# Fitting a minibinder to an orchid RNA polymerase subunit

The surface this binder covers takes in the edge of a β-strand, one side of a helix, and the strands and loops nearby. It belongs to a DNA-directed RNA polymerase subunit from Dendrobium. Our 76-residue minibinder meets it with a short strand and two helices.

The target sequence: MVFLEVTMDDEVTVPYDVITSQNQTHQEIVFLDLYLKNTSENASKEYGYYISLATINPISNITLHQDISCIVFSVTFSYTTMKPCQGEILVGTVTEIHENGIVLQSGPLKTIFLSKNRMEDYEFNLSNEPMFLKVKGSSYIKEGTKVRFRVLDVKWIRREEAFNIEATILGDYLGPI

The starting binder: MPTVREIFSPDDYDDDDIELFADILQQKIDKIRILRDRFKDASEEISKFLKKMEKKMKDFKEFVENMKDDIKERKQ

Folding the sequences together gives this model.
Amino acid sequence: MVFLEVTMDDEVTVPYDVITSQNQTHQEIVFLDLYLKNTSENASKEYGYYISLATINPISNITLHQDISCIVFSVTFSYTTMKPCQGEILVGTVTEIHENGIVLQSGPLKTIFLSKNRMEDYEFNLSNEPMFLKVKGSSYIKEGTKVRFRVLDVKWIRREEAFNIEATILGDYLGPI
Amino acid sequence: MPTVREIFSPDDYDDDDIELFADILQQKIDKIRILRDRFKDASEEISKFLKKMEKKMKDFKEFVENMKDDIKERKQ
Repeated sequence: MVFLEVTMDDEVTVPYDVITSQNQTHQEIVFLDLYLKNTSENASKEYGYYISLATINPISNITLHQDISCIVFSVTFSYTTMKPCQGEILVGTVTEIHENGIVLQSGPLKTIFLSKNRMEDYEFNLSNEPMFLKVKGSSYIKEGTKVRFRVLDVKWIRREEAFNIEATILGDYLGPI
Repeated sequence: MPTVREIFSPDDYDDDDIELFADILQQKIDKIRILRDRFKDASEEISKFLKKMEKKMKDFKEFVENMKDDIKERKQ
């Protein structure tokens, strides 16, 4: 994972009646407004997944708009974000089992595909519940299993506003844990 | 125009670096909790939103702790 700090400027408009007798709440009101803008949990191709608001720099300008009873704050702030990276080792949890492979989730990453072609000596089995069984041993992978995997490929999917990840468990120290 | 700074690069962090990041996340969780308490009587909507954000941050901190544990296990 790459963890990023993205710094940008914005204008925050606050109705005058929201600013109460405790003047120290203006920074808290600005903080809340910026947090509310991030309720959609959006990811970005450039910046990755939104994690949290990191910092708010001192307010650079304050403008009063008397006709609409609002105060406009010009602010500089930063976000902490997370981007998936090719070649990394991650741990995920199995959410779906299909004949051709496995869907994993790892934190904010919900679309991780582990193809059966990336599993050495596993066979699909549907006796009780769908799972992959290791041919020579007692290892298995089913819904809820934790899996250590390597990221082979990361693709941004505009329609889903998310990264699709191709995974492998081929290699030392990879597989169910 | 946004500016971007890397906090952690993929090959540059270990379990100690991730532990430090988890501590930073906990500080932010604590700040959100304080704000939630301050707005509890002023706005139920804002308090409910802050509770949702606190839970989201706690879930992400747990994910980060699991990354730390996995990195530590791979060292052994």

All structures and outcomes here are a structural model's predictions, plausible but never measured. Each variant is built on, and compared with, the working design, the best one so far. Mutations are always in the binder, and three-letter residue names refer to the target unless marked as the binder's.

## 1. Do tyrosine 13 to tryptophan and phenylalanine 49 to leucine preserve, improve or reduce binding?

The tyrosine, in a loop, hydrogen-bonds to Met1's backbone. The phenylalanine, in the second helix, rests against Tyr35, Leu36 and Thr39.

Predicted binding is reduced. The tryptophan reaches Met1 and Phe3, but the leucine loses steady contact, perhaps being too short. Either change could be responsible.

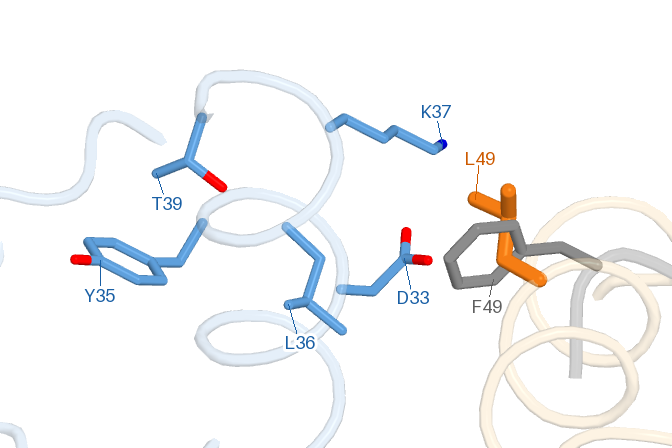
Phenylalanine 49 to leucine near the target's Tyr35, Leu36 and Thr39, with the old side chain gray, the new one orange and the target blue. Only one of the repeated predictions is pictured each time, with dashes for its possible hydrogen bonds; the text follows the consensus of the predictions, so the two can differ.

## 2. Do lysine 28 to asparagine and phenylalanine 63 to tryptophan make a stronger binder?

The lysine, in the first helix, hydrogen-bonds to Ala54's backbone. The phenylalanine, in the second, lies on the loop from Ser106 to Pro108.

Yes, stronger in the model, and both mutations carry forward. The asparagine hydrogen-bonds to Tyr35 and Leu53's backbone. The larger tryptophan ring adds Met1, Phe3, Met82 and a hydrogen bond to Ser106. Both plausibly help.

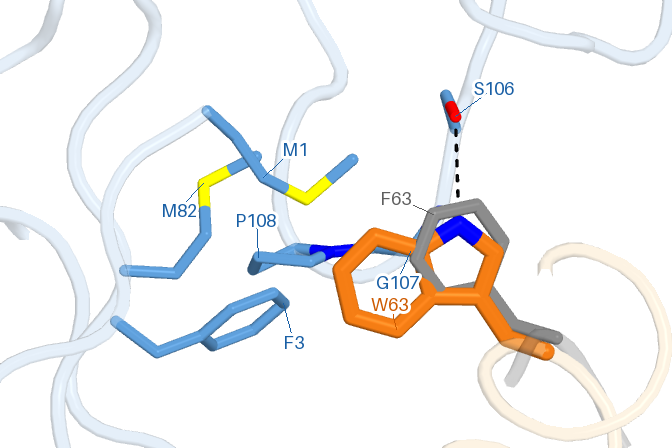
Phenylalanine 63 to tryptophan, with the target's Met1, Phe3, Met82 and Ser106 to Pro108.

## 3. Is the binder worse after glutamate 6 to glutamine, leucine 50 to isoleucine and tryptophan 63 to leucine?

The glutamate, on the strand, touches Val2 and Leu4. The second helix's leucine meets Leu32, and the tryptophan spans Met1, Phe3, Met82 and the Ser106 loop.

Yes, it is predicted to bind far worse. The glutamine keeps its neighbors, but the isoleucine loses Leu32, and leucine 63 retains only Met1 and Pro108. Lost packing at both helix positions is the likely cost.

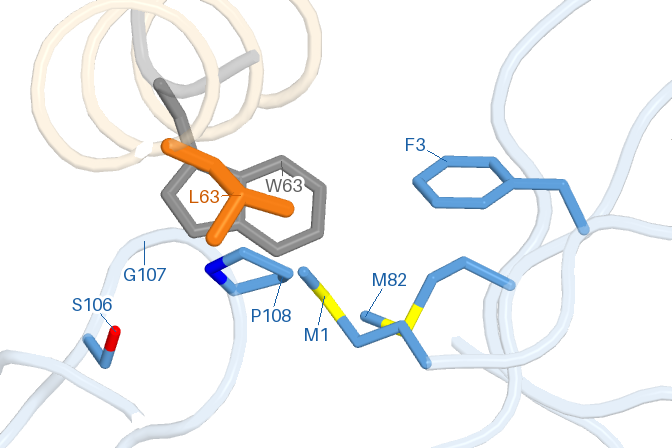
Tryptophan 63 to leucine, with the target's Met1, Phe3, Met82 and Ser106 to Pro108.

## 4. How do phenylalanine 8 to glutamate, leucine 25 to phenylalanine and isoleucine 32 to valine look for binding?

The strand's phenylalanine sits against Phe3. In the first helix, the leucine grazes Ile51 and Ser52, and the isoleucine leans on Tyr35.

Poor, as modelled binding deteriorates. The new phenylalanine settles onto Ile51 and Ser52 and the valine keeps Tyr35, but the glutamate hardly reaches Phe3. A charge probably substitutes badly for that ring.

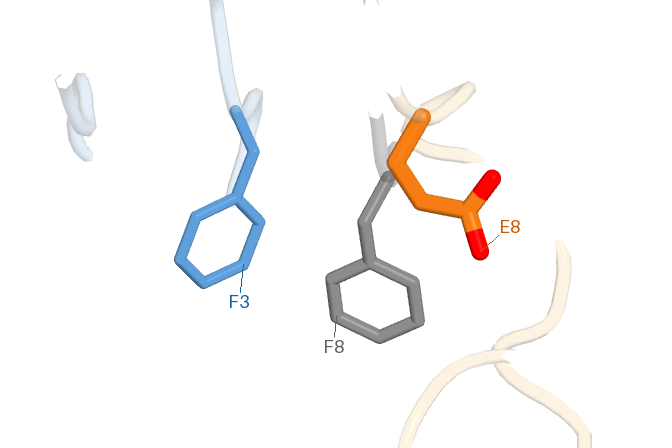
Phenylalanine 8 to glutamate beside the target's Phe3.

## 5. Does proline 10 to tyrosine reduce affinity?

This loop proline, just past the strand, touches Met1, Val2 and Cys85.

Yes, predicted affinity falls. The tyrosine gains a backbone hydrogen bond with Met1 and packs against Met1 and Glu88, but gives up Val2 and Cys85. The binder's Tyr13 also loses its bond to Met1. These contacts leave the drop without a clear explanation.

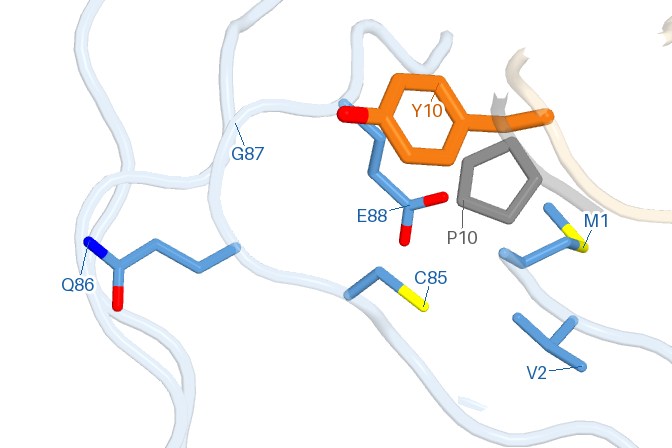
Proline 10 to tyrosine, with the target's Met1, Val2, Cys85 and Glu88.

## 6. Is binding preserved, improved or reduced by phenylalanine 60 to isoleucine?

This second-helix ring bridges Ile51 and Pro108.

Computed binding is reduced. Isoleucine holds only Ile51, suggesting that it takes a ring to span both.

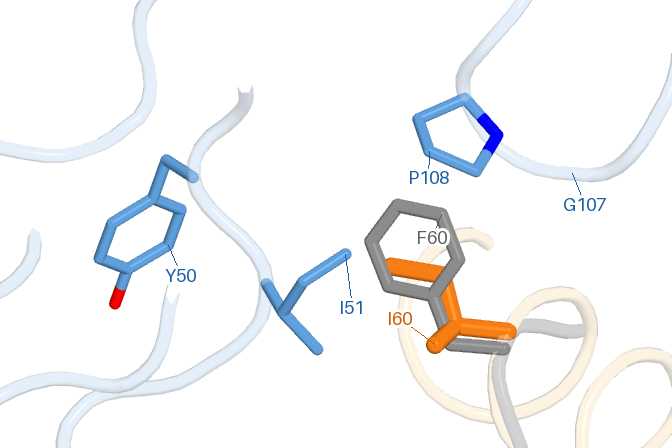
Phenylalanine 60 to isoleucine, with the target's Ile51 and Pro108.

## 7. Is the lysine 31 to valine variant a stronger binder?

The lysine, in the first helix, only brushes Tyr35.

Yes, it is predicted to be stronger, and it becomes the working design. Valine nestles against Phe31, whose ring probably suits a compact hydrophobic partner better than a flexible, charged one.

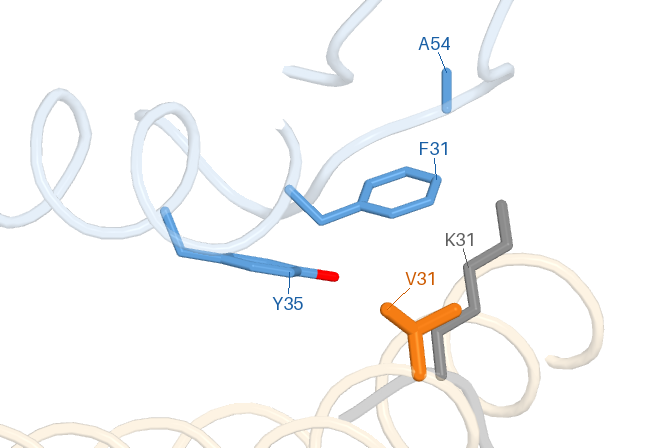
Lysine 31 to valine, with the target's Phe31, Tyr35 and Ala54.

## 8. Is the binder worse after isoleucine 32 to histidine?

The isoleucine rests on Tyr35.

Yes, far worse in the model. Histidine still touches Tyr35, but the binder's Asn28 loses its hydrogen bond to that residue, and contacts with Ile51 and Thr80 disappear. The polar ring may unsettle the surrounding fit.

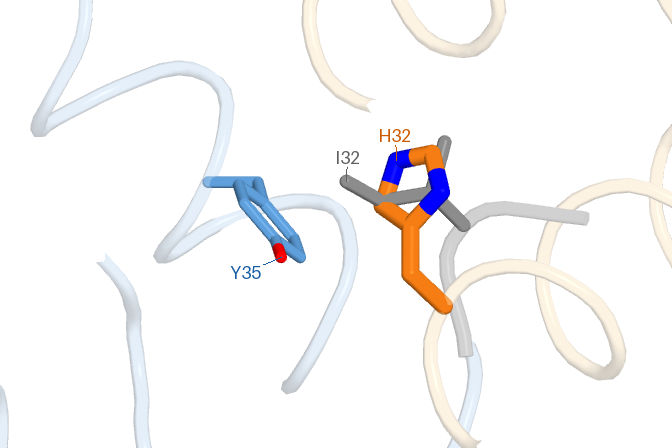
Isoleucine 32 to histidine beside the target's Tyr35.

## 9. How do tyrosine 13 to phenylalanine, isoleucine 24 to serine and asparagine 28 to aspartate look?

The tyrosine now has no lasting contact, and the first helix's isoleucine skims Ser52 to Ala54 and Thr80. The asparagine hydrogen-bonds to Tyr35 and Leu53's backbone.

Unfavorable, with predicted binding declining. Neither the phenylalanine nor the serine engages the target, and the aspartate trades both bonds for one to Ser52. Its side chain cannot donate a hydrogen bond as asparagine's does, which may contribute.

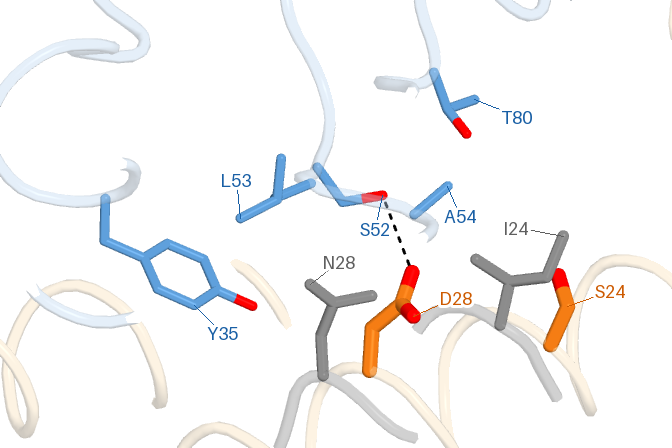
Asparagine 28 to aspartate and isoleucine 24 to serine, with the target's Tyr35, Ser52 to Ala54 and Thr80.

## 10. Do methionine 1 to glutamine and proline 10 to phenylalanine reduce affinity?

The binder's terminal methionine grazes Thr7, and the proline touches the target's Met1 and Cys85.

No, predicted affinity rises, and both are kept. The glutamine makes no stable contact, while the phenylalanine forms a backbone hydrogen bond with Met1 and packs against Met1, Phe3 and Leu90. Tyrosine made that bond too, so reaching this hydrophobic patch may be the difference, though the phenylalanine is not tested alone.

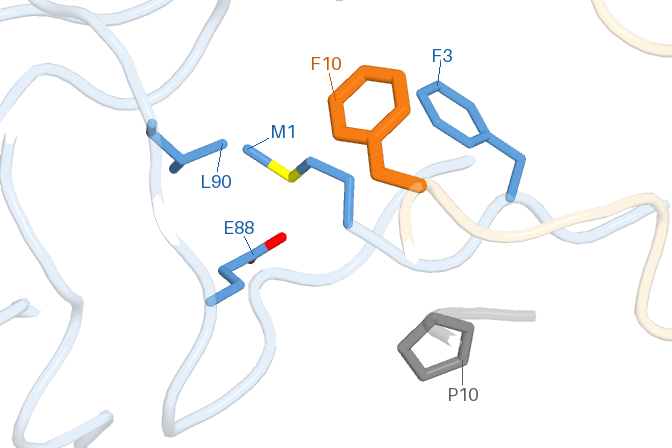
Proline 10 to phenylalanine, with the old binder laid onto the new pose, near the target's Met1, Phe3, Glu88 and Leu90.

## 11. Does phenylalanine 60 to tyrosine preserve, improve or reduce binding?

The ring now contacts Phe3, Ile51, Met82 and Pro108.

Modelled binding is preserved, and the working design stays as it is. Tyrosine still bridges Ile51 and Pro108, exchanging Phe3 and Met82 for Gly107. Its hydroxyl finds no hydrogen-bond partner on the target, so it seems to add little here.

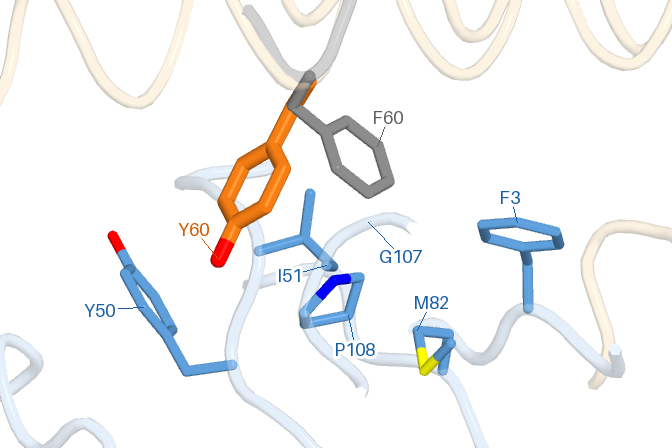
Phenylalanine 60 to tyrosine, with the target's Phe3, Ile51, Met82, Gly107 and Pro108.

## 12. Does leucine 50 to phenylalanine make a stronger binder?

The leucine sits against Leu32.

No, it is predicted to be weaker. The ring keeps Leu32 and adds Tyr35, but the binder's Asn28 loses its hydrogen bond to Tyr35. The extra bulk may crowd this spot.

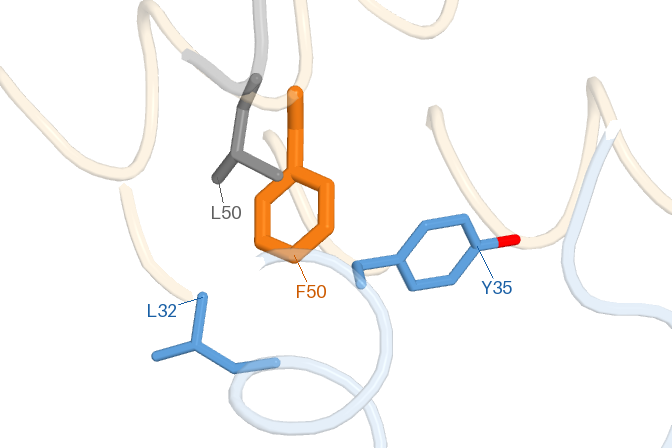
Leucine 50 to phenylalanine, with the target's Leu32 and Tyr35.

## 13. Is the binder worse after lysine 56 to glutamine, phenylalanine 60 to tyrosine and methionine 67 to glutamine?

Along the second helix, the lysine forms a salt bridge with Glu41, the phenylalanine contacts Phe3, Ile51, Met82 and Pro108, and the methionine covers Leu90 and Val91.

No, the model has it binding better, and all three carry forward. Glutamine 56 and tyrosine 60 both hydrogen-bond to Ser40, and glutamine 67 bonds to Val91's backbone. Since the tyrosine alone was neutral, the gain probably depends on one or both glutamines.

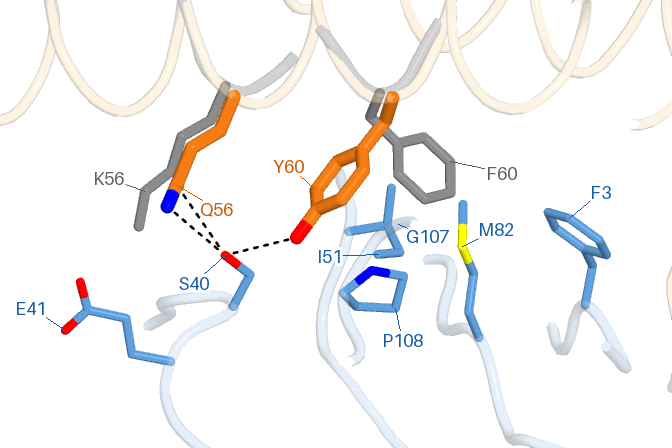
Phenylalanine 60 to tyrosine and lysine 56 to glutamine, with the target's Ser40, Glu41, Ile51 and Pro108.

## 14. How do phenylalanine 8 to methionine, leucine 35 to lysine and methionine 57 to isoleucine look?

The phenylalanine packs and pairs its backbone with Phe3. The first helix's leucine touches Glu28, Phe31, Leu32 and Tyr35, and the second helix's methionine meets Tyr35 and Ser52.

Very poor, with predicted binding dropping sharply. Methionine 8 keeps the Phe3 contacts, but the lysine retains only Phe31 and the isoleucine only Ser52. The binder's Asn28 also loses its bond to Tyr35. Loosening the fit around that ring is a likely cause.

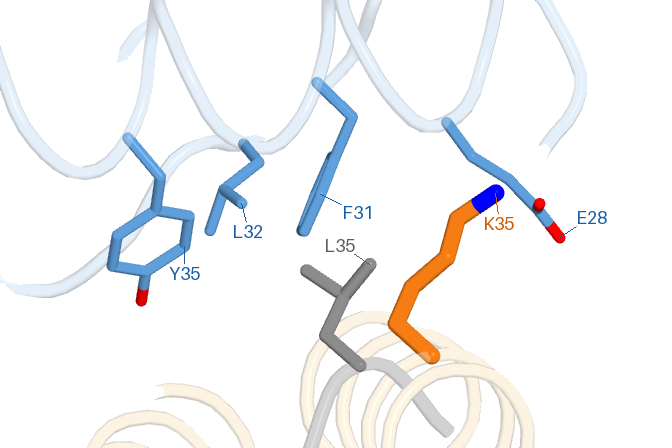
Leucine 35 to lysine, with the target's Glu28, Phe31, Leu32 and Tyr35.

## 15. Do isoleucine 24 to threonine and arginine 74 to glutamate reduce affinity?

The isoleucine touches Ala54. The arginine, at the second helix's end, lies against Ile89 and the like-charged Arg148.

Yes, computed affinity decreases. The threonine keeps Ala54 and the glutamate forms a salt bridge with Arg148, but the Ile89 contact goes, as does the bridge from the binder's Asp70 to Arg148. The two acids may compete for one partner.

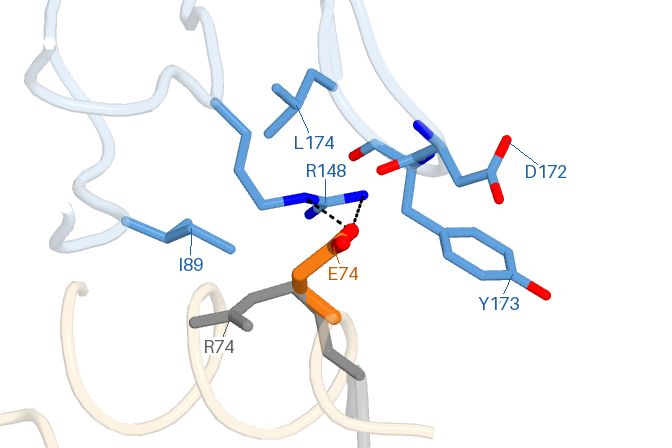
Arginine 74 to glutamate, with the target's Ile89, Arg148 and Tyr173.

## 16. Is binding preserved, improved or reduced by phenylalanine 8 to asparagine and glutamine 27 to glutamate?

The phenylalanine holds Phe3 by packing and a backbone hydrogen bond. The glutamine, in the first helix, touches Ile56.

Predicted binding is greatly reduced. The asparagine scarcely meets Phe3, the glutamate leaves Ile56, and the binder's Phe21 loses Thr80 and Met82. Both new side chains are probably too polar for their hydrophobic neighbors.

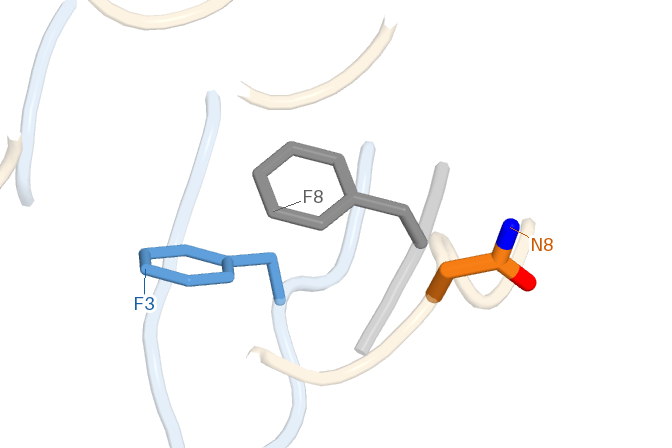
Phenylalanine 8 to asparagine beside the target's Phe3.

## 17. Is the isoleucine 7 to methionine variant a stronger binder?

This strand residue pairs its backbone with Phe3 and lies against Phe3, Leu4 and Glu5.

No, it is equivalent in the model, so the isoleucine stays. Methionine keeps those contacts and adds Thr80, suggesting that either hydrophobic side chain will do.

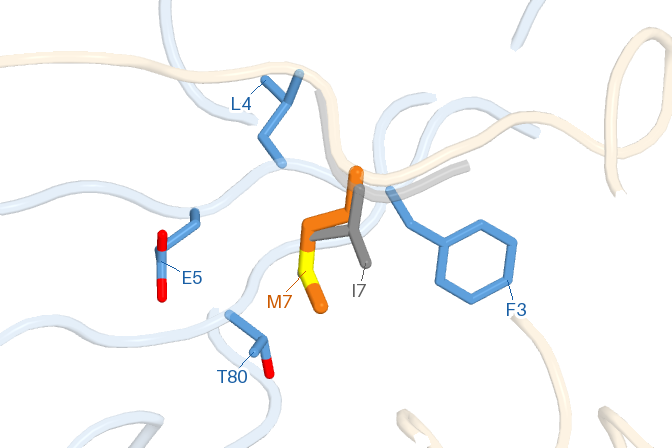
Isoleucine 7 to methionine, with the target's Phe3, Leu4, Glu5 and Thr80.

## What this target wants

The best design is variant 13, predicted with a confident interface to bind far better than the starting design.

Its sequence: QPTVREIFSFDDYDDDDIELFADILQQNIDVIRILRDRFKDASEEISKFLKKMEKQMKDYKEWVENQKDDIKERKQ

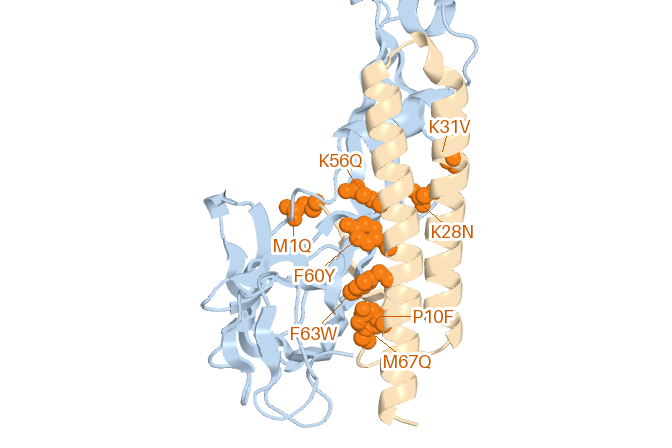
The final complex, with the target pale blue, the binder pale orange and side chains that differ from the start as orange spheres.

The predictions favor a binder strand paired with the target's edge from Met1 to Thr7, with a hydrophobic side chain at binder position 7 and phenylalanines at 8 and 10 against Phe3. Along the target's helix, they favor the binder's Val31, Ile32, Leu35, Phe49 and Leu50, with its Asn28 hydrogen-bonded to Tyr35. The loop from Ser106 to Pro108 appears to want aromatic rings, tryptophan at binder position 63 and tyrosine or phenylalanine at 60. Nearby, glutamines at 56 and 67 supply hydrogen bonds to Ser40 and Val91.

The models disfavor shrinking those rings, crowding Tyr35, or placing polar side chains at binder positions 8, 32 and 35, although many of these mutations were only tried in combination. Even an added contact or salt bridge can accompany weaker predicted binding when an existing one is lost.